Scientist: The target is ThiS, a thiamine biosynthesis protein from Bacillota, and the binder is a nanobody.

Target sequence: MKVQVYPPPFAKLKDLDEDGMLILEAGATLYTVYRRLWIPLALQPLVICNVNYERVKMKTRLRDGDIISFILPLAGG

Starting nanobody: QLQLVESGGGLVQAGGSMRLSCAASRNIADLHVGWHRQAPGKQRELVAKILRTRASYADSVKGRFTISRDNTKNTVYLQMNSLKVEDTAVYYCAAIDHPRYAVYWGQGTQVTVSS

Folding the sequences together gives this model.
Amino acid sequence: MKVQVYPPPFAKLKDLDEDGMLILEAGATLYTVYRRLWIPLALQPLVICNVNYERVKMKTRLRDGDIISFILPLAGG
Amino acid sequence: QLQLVESGGGLVQAGGSMRLSCAASRNIADLHVGWHRQAPGKQRELVAKILRTRASYADSVKGRFTISRDNTKNTVYLQMNSLKVEDTAVYYCAAIDHPRYAVYWGQGTQVTVSS
């Protein structure tokens, strides 16, 4: 399946294509995305991760065409 | 900051059509914009989304709803045809502002489909 990813600034981007798409195996969760982006454990509390504009839990299973976006509450304005 | 204002909602008979507008306070041409709806007592659901010229739809609205944009007016539209009573909801637009790492929501517009 493919998902659209809007990564946080400290992510590694090598697995995203030029349009920000990430290819995942069936059964992938939001945790899988954090791992694929190499998001350091220490920095995870700095972000809120949304699936389709809504905050979800790490165990949330993803579907083809989902939009994953990372929100930085302290980066406003 | 990004402000989104929905308009165009109201009362319509089943089988009718309605066009919603989402006007933005600045350029949204490069943003992922979605239309969502929330019926009473239900969870809010994404019904249509657009990035540049690429649009996609929830199965429940495919063939009946069309999302489009007019970048000269900073506006995204939702054309709703063949409306059903089940389409009754508050409709919200939302945009992912990736450069600012933020998501912005409009206030919503009520759509009521009567039989």
């Amino acid at each position: 399946m493919k998902v659209q990813v809007y990564p946080p600034p400290f992510a590694k981007l090598k697995d995203l294509d030029e349009d920000g798409m990430l290819i995942l195996e069936a059964g992938a969760t939001l945790y899988t995305v954090y791992r694929r982006l190499w998001i350091p454990l220490a920095l995870q509390p700095l972000v809120i991760c949304n699936v389709n504009y809504e905050r979800v839990k790490m165990k949330t299973r993803l579907r083809d065409g989902d939009i994953i976006s990372f929100i930085l509450p302290l980066a406003g304005g | 900051q990004l402000q989104l204002v929905e308009s165009g909602g109201g009362l319509v008979q089943a089988g009718g059509s309605m066009r919603l507008s989402c006007a933005a306070s600045r350029n949204i041409a490069d943003l992922h914009v979605g239309w969502h709806r929330q019926a009473p007592g239900k969870q809010r659901e994404l019904v249509a989304k657009i990035l540049r010229t690429r649009a996609s739809y929830a199965d429940s609205v495919k063939g009946r709803f069309t999302i489009s944009r007019d970048n000269t007016k900073n506006t995204v539209y939702l054309q709703m045809n063949s409306l059903k009573v089940e389409d009754t909801a508050v409709y919200y637009c939302a945009a992912i502002d990736h450069p600012r790492y933020a998501v912005y929501w409009g206030q919503g517009t009520q759509v009521t489909v009567s039989s």

Where do they meet?

Colleague: At a site combining target strand residues, including Y6, I67, S69 and I71, with loop residues such as P8, P9, N52, Y53, E54 and L72. Numbering is sequential along each chain, with no antibody scheme. All structures and binding effects here are computed, and none is measured.

Scientist: What does A95→G/Y101→N do in the nanobody's CDR3?

Colleague: Predicted affinity is lower. Binder Y101 lies against target P8, P9, I71 and L72, while A95 only grazes target Y53. The variant has no reliable pose, but asparagine probably cannot cover that nonpolar patch.

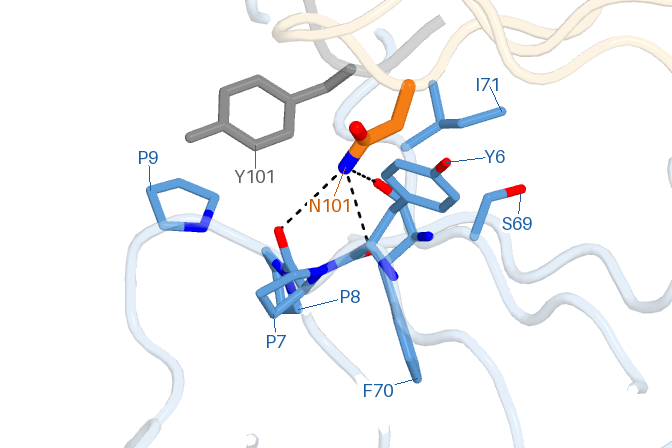
Y101→N near target P8, P9 and I71, with the old side chain gray, the new one orange and target residues blue. These views use one predicted model apiece and draw its polar contacts as dashes; some don't hold up in repeat predictions, and the text doesn't count them.

Scientist: And G34→E in CDR1, paired with I96→A in CDR3?

Colleague: That is computed to be unfavorable. Originally, G34 makes a backbone hydrogen bond to target Y53, and I96 touches target Y6, Y53, I67 and S69. The new contacts are uncertain; added charge or lost hydrophobic bulk could be responsible.

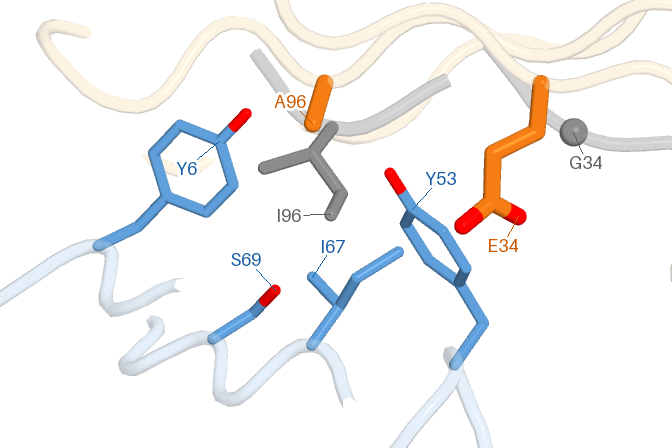
G34→E/I96→A beside target Y6, Y53, I67 and S69.

Scientist: What about Y101→V/A102→I?

Colleague: It is expected to be a weaker binder, and cannot be placed confidently. Valine is nonpolar but may lack the ring's reach across the target prolines. Position 102, which only skims target I71, changes too, so the cause stays open.

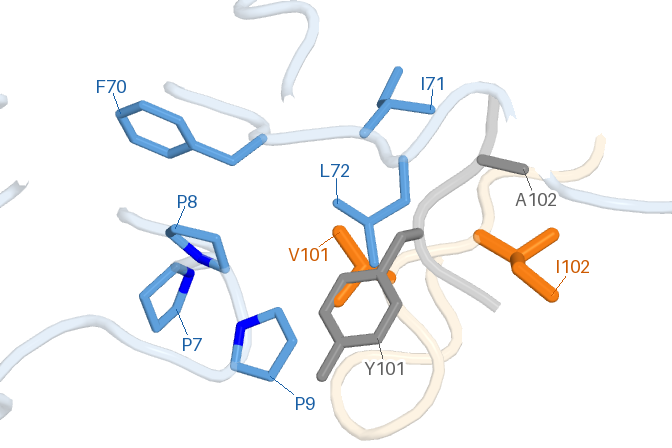
Y101→V/A102→I near target P8, P9, I71 and L72.

Scientist: How does A95→V/V103→T fare, also in CDR3?

Colleague: It is predicted to bind much more tightly and becomes the baseline. Position 95 still just grazes target Y53, and T103 touches target Y53 and I71 more lightly than valine. Binder L46 gains contact with target Y53, while binder H98 loses target P7. These contacts don't explain so large a gain.

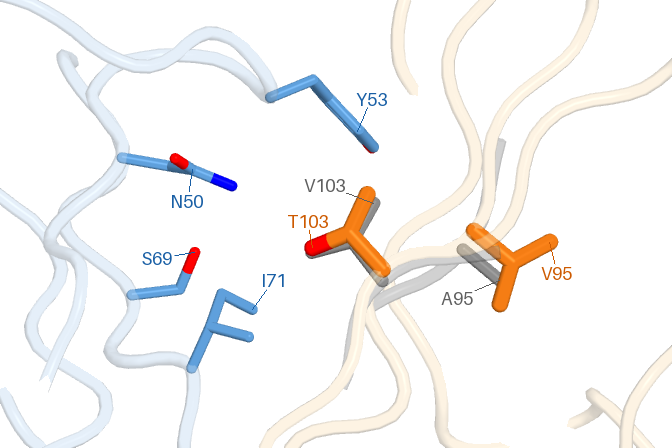
A95→V/V103→T with target N50, Y53, S69 and I71.

Scientist: From that baseline, what does G34→P/V95→L do?

Colleague: Predicted affinity is far lower, with no dependable pose. Both positions adjoin target Y53. Proline removes the backbone NH and restricts the chain, which could disrupt glycine's hydrogen bond, and leucine may be too bulky.

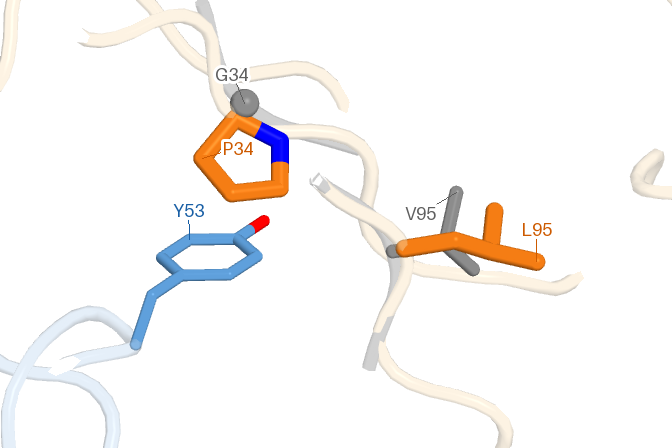
G34→P/V95→L laid onto the earlier design's pose, beside target Y53.

Scientist: And G34→V/I96→M?

Colleague: This is predicted to diminish binding sharply. The geometry is unresolved, but branched valine may crowd target Y53, and flexible methionine may not reproduce isoleucine's fit against target Y53, I67 and S69.

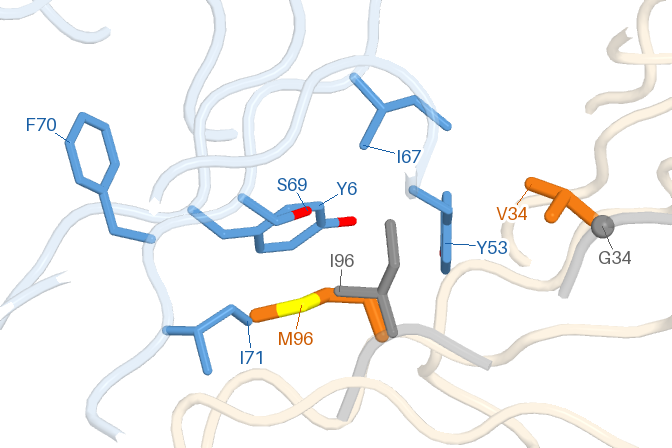
G34→V/I96→M near target Y6, Y53, I67 and S69.

Scientist: What happens with H98→Y/T103→M in CDR3?

Colleague: The design is predicted to bind more weakly. Tyrosine keeps histidine's contact with target Y6, and both M103 and binder H32 now rest against target Y53. However, binder Y101 loses target I71 and framework W105 loses target E54, which may outweigh the added packing.

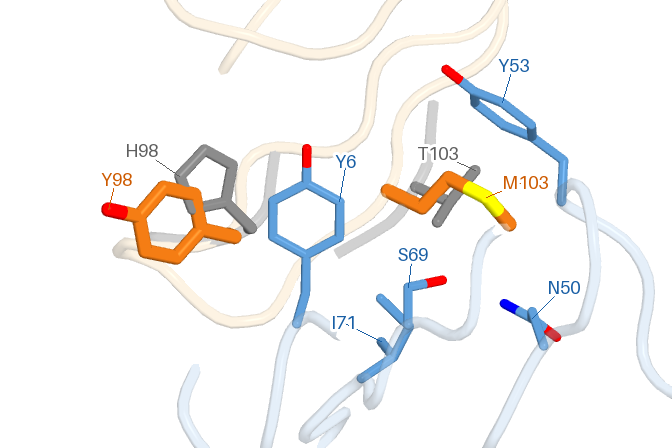
H98→Y/T103→M with target Y6, Y53 and I71.

Scientist: How about I96→V/A102→L?

Colleague: That is computed to be strongly unfavorable. The shorter V96 keeps target Y53 and picks up Y6, but gives up I67 and S69. Binder L102 hardly reaches target I71, so its extra bulk probably offers little compensation.

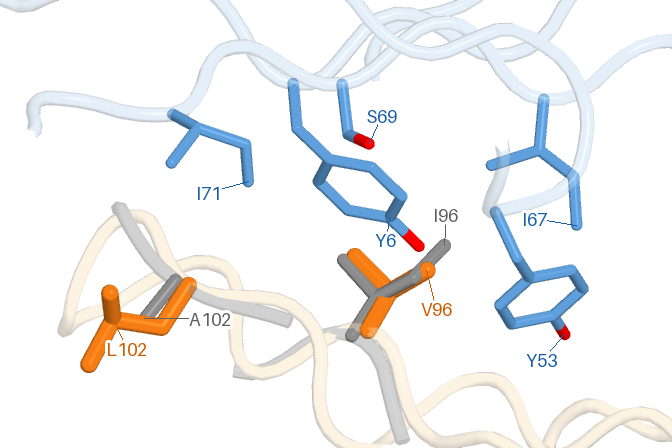
I96→V/A102→L near target Y6, Y53, I67, S69 and I71.

Scientist: What about G34→N/A94→Y?

Colleague: It is expected to be a much weaker binder. Binder G34 and A94, at the base of CDR3, both meet target Y53. No trustworthy pose emerges, but larger side chains could fill the space that ring occupies.

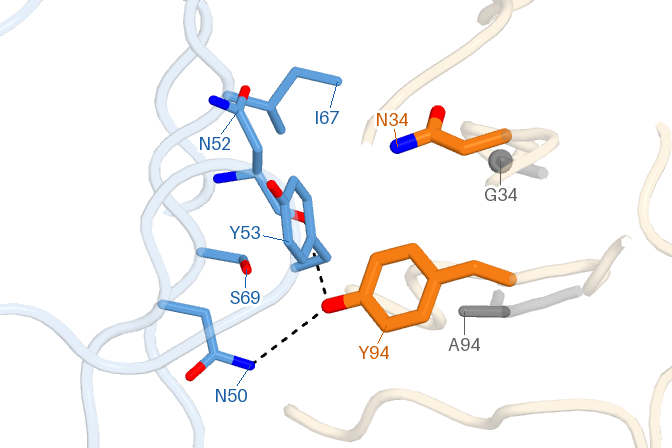
G34→N/A94→Y beside target N50, N52 and Y53.

Scientist: And H32→Y in CDR1, together with T103→L?

Colleague: Predicted affinity is lower. Y32 keeps the packing against target Y6 and I67 and adds Q4, but loses histidine's hydrogen bond to Y6. Binder L103 settles against target Y53 and I71. The larger ring at 32 may fit less well, though this pair alone cannot establish that.

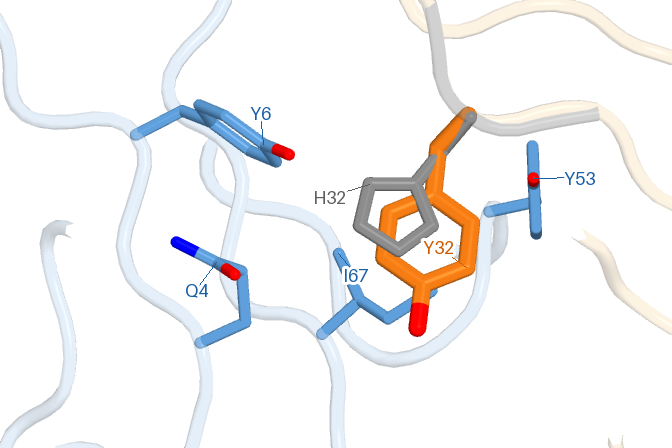
H32→Y with target Q4, Y6, Y53 and I67.

Scientist: What does A94→D/T103→A do?

Colleague: It is predicted to diminish binding greatly, leaving the pose uncertain. Aspartate would put a charge where alanine's methyl meets target Y53, probably at a cost in lost hydration. Alanine at 103 also offers less surface toward target I71.

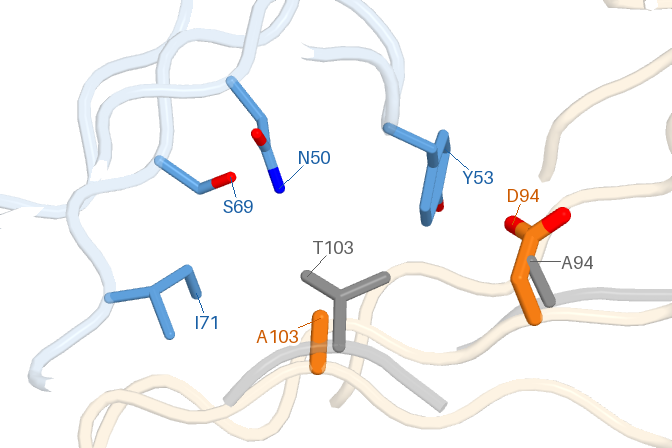
A94→D/T103→A near target N50, Y53, S69 and I71.

Scientist: How does H32→Q/A94→Y compare?

Colleague: It is predicted to bind far more weakly, again without a reliable placement. Glutamine removes the ring lying against target Y6, and tyrosine at 94 may obstruct target Y53. Each design enlarging A94 fares poorly, though always alongside another mutation.

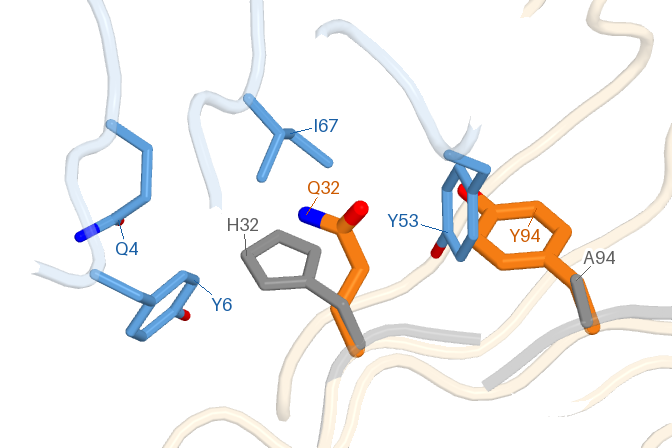
H32→Q/A94→Y laid onto the earlier design's pose, near target Y6, Y53 and I67.

Scientist: And H98→W/T103→F?

Colleague: That is computed to be highly unfavorable. In the baseline, H98 touches target Y6 and T103 brushes target N50, Y53, S69 and I71. The new contacts are unknown, but these large aromatics may exceed the available room.

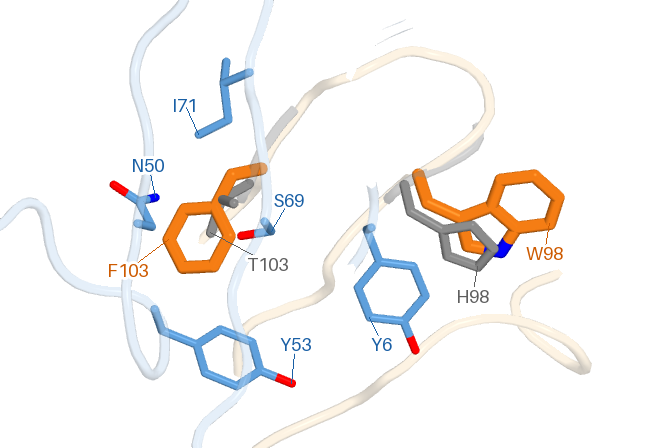
H98→W/T103→F beside target Y6, Y53 and I71.

Scientist: What about H32→P/T103→L?

Colleague: Predicted affinity is higher, and this becomes the baseline. P32 keeps the packing against target Y6 and the backbone hydrogen bond to Y53, while losing the Y6 hydrogen bond and I67 contact. Binder L103 adds hydrophobic contact with target Y53 and I71. The H32→Y/T103→L design differs only at 32, so proline is favored over tyrosine there, perhaps because it is compact and stiffens CDR1.

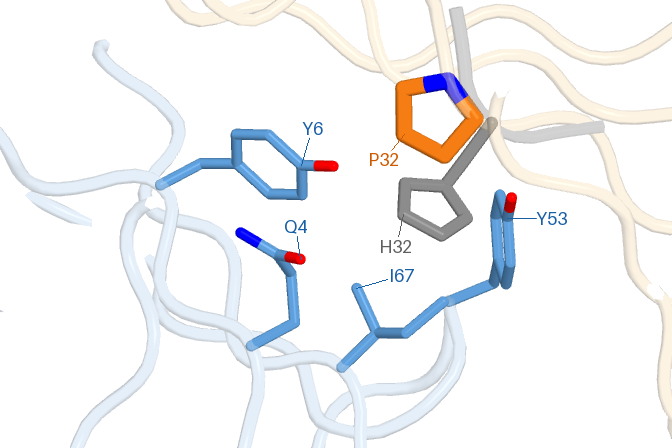
H32→P with target Q4, Y6, Y53 and I67.

Scientist: From there, what does G34→A do with L51→V in CDR2?

Colleague: The pair is predicted to boost binding and is carried forward. Alanine packs against target Y53 in place of glycine's backbone hydrogen bond. Valine rests on target I67, whereas leucine only skims Q4 and Y6. Hydrogen bonds also appear from binder H36 and K49 to target N52, and from binder R52 to target Q4, although binder Y101 loses target I71. Together the mutations may seat the nanobody more snugly.

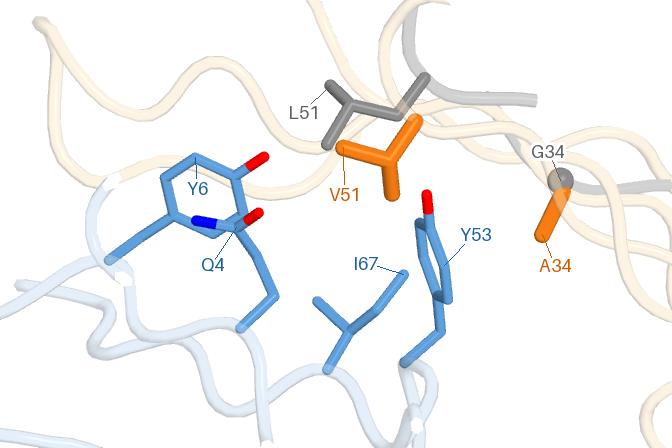
G34→A/L51→V near target Q4, Y6, Y53 and I67.

Scientist: And A34→G/V51→H?

Colleague: Predicted affinity is much lower. Glycine recovers its backbone bond, H51 touches and hydrogen-bonds to target Y6, and binder Y101 regains target I71. But the two positions lose their packing against target Y53 and I67, and the newly gained bonds to target N52 and Q4 vanish, which apparently matters more.

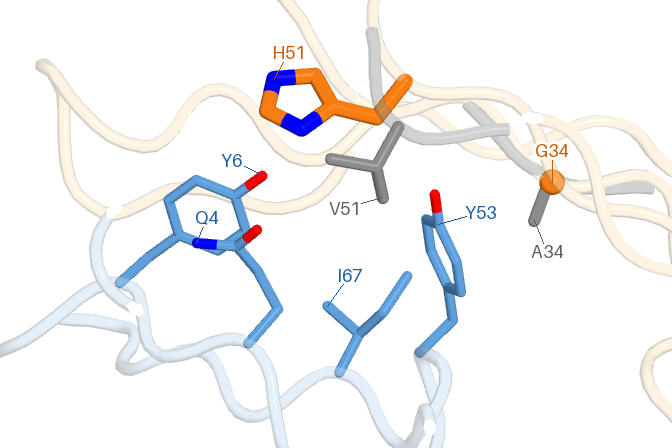
A34→G/V51→H with target Q4, Y6, Y53 and I67.

Scientist: How does P32→N/I96→V fare?

Colleague: It is expected to be a far weaker binder, with no convincing pose. Asparagine may loosen CDR1 beside target Y6, while valine trims a side chain that meets target Y53 and S69.

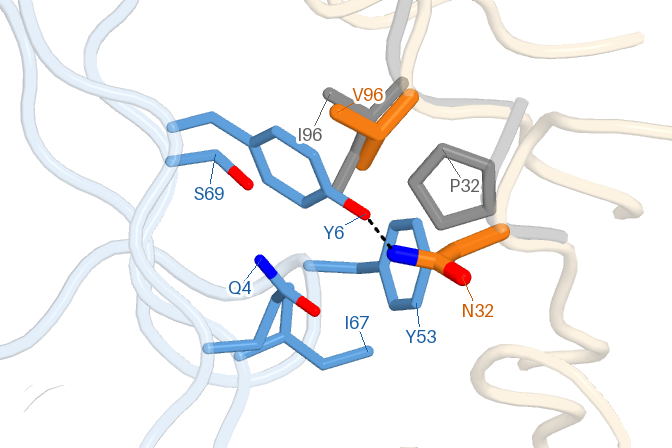
P32→N/I96→V beside target Y6, Y53, I67 and S69.

Scientist: Which design ranks highest overall?

Colleague: The one carrying H32→P/G34→A/L51→V/A95→V/V103→L. Its interface is modelled confidently, and it is predicted to bind much more tightly than the start.

Its sequence: QLQLVESGGGLVQAGGSMRLSCAASRNIADLPVAWHRQAPGKQRELVAKIVRTRASYADSVKGRFTISRDNTKNTVYLQMNSLKVEDTAVYYCAVIDHPRYALYWGQGTQVTVSS

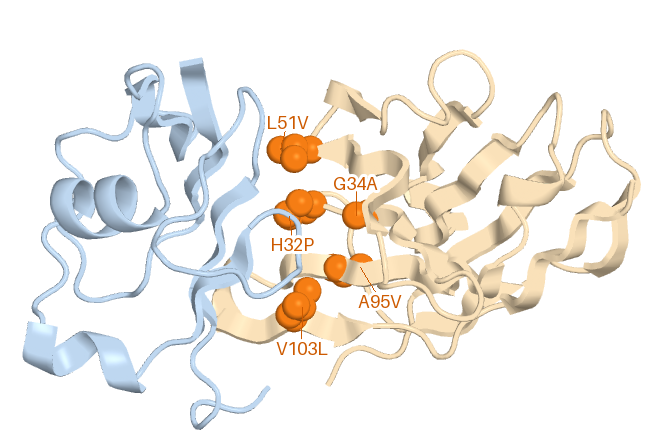
The whole final complex, with the target pale blue, the binder pale orange and side chains that differ from the start as orange spheres.

Scientist: So what does this target want from a binder?

Colleague: The predictions favor a close, largely nonpolar fit around target Y53, built from binder alanines at 34 and 94, aliphatic I96 and L103, and the framework rings H36 and W105. They also favor compact P32 against target Y6, V51 against target I67, and aromatic Y101 across target P8, P9 and L72. Polar contacts complete the interface: binder H36 and K49 with target N52, binder R52 with target Q4, and a salt bridge from binder R44 to target E54.

Designs rank lower with anything larger than alanine at 34 or 94, a replacement for I96 or Y101, or bigger rings at 32 or 98. Because the mutations come in pairs, most of these single-position preferences remain inferences.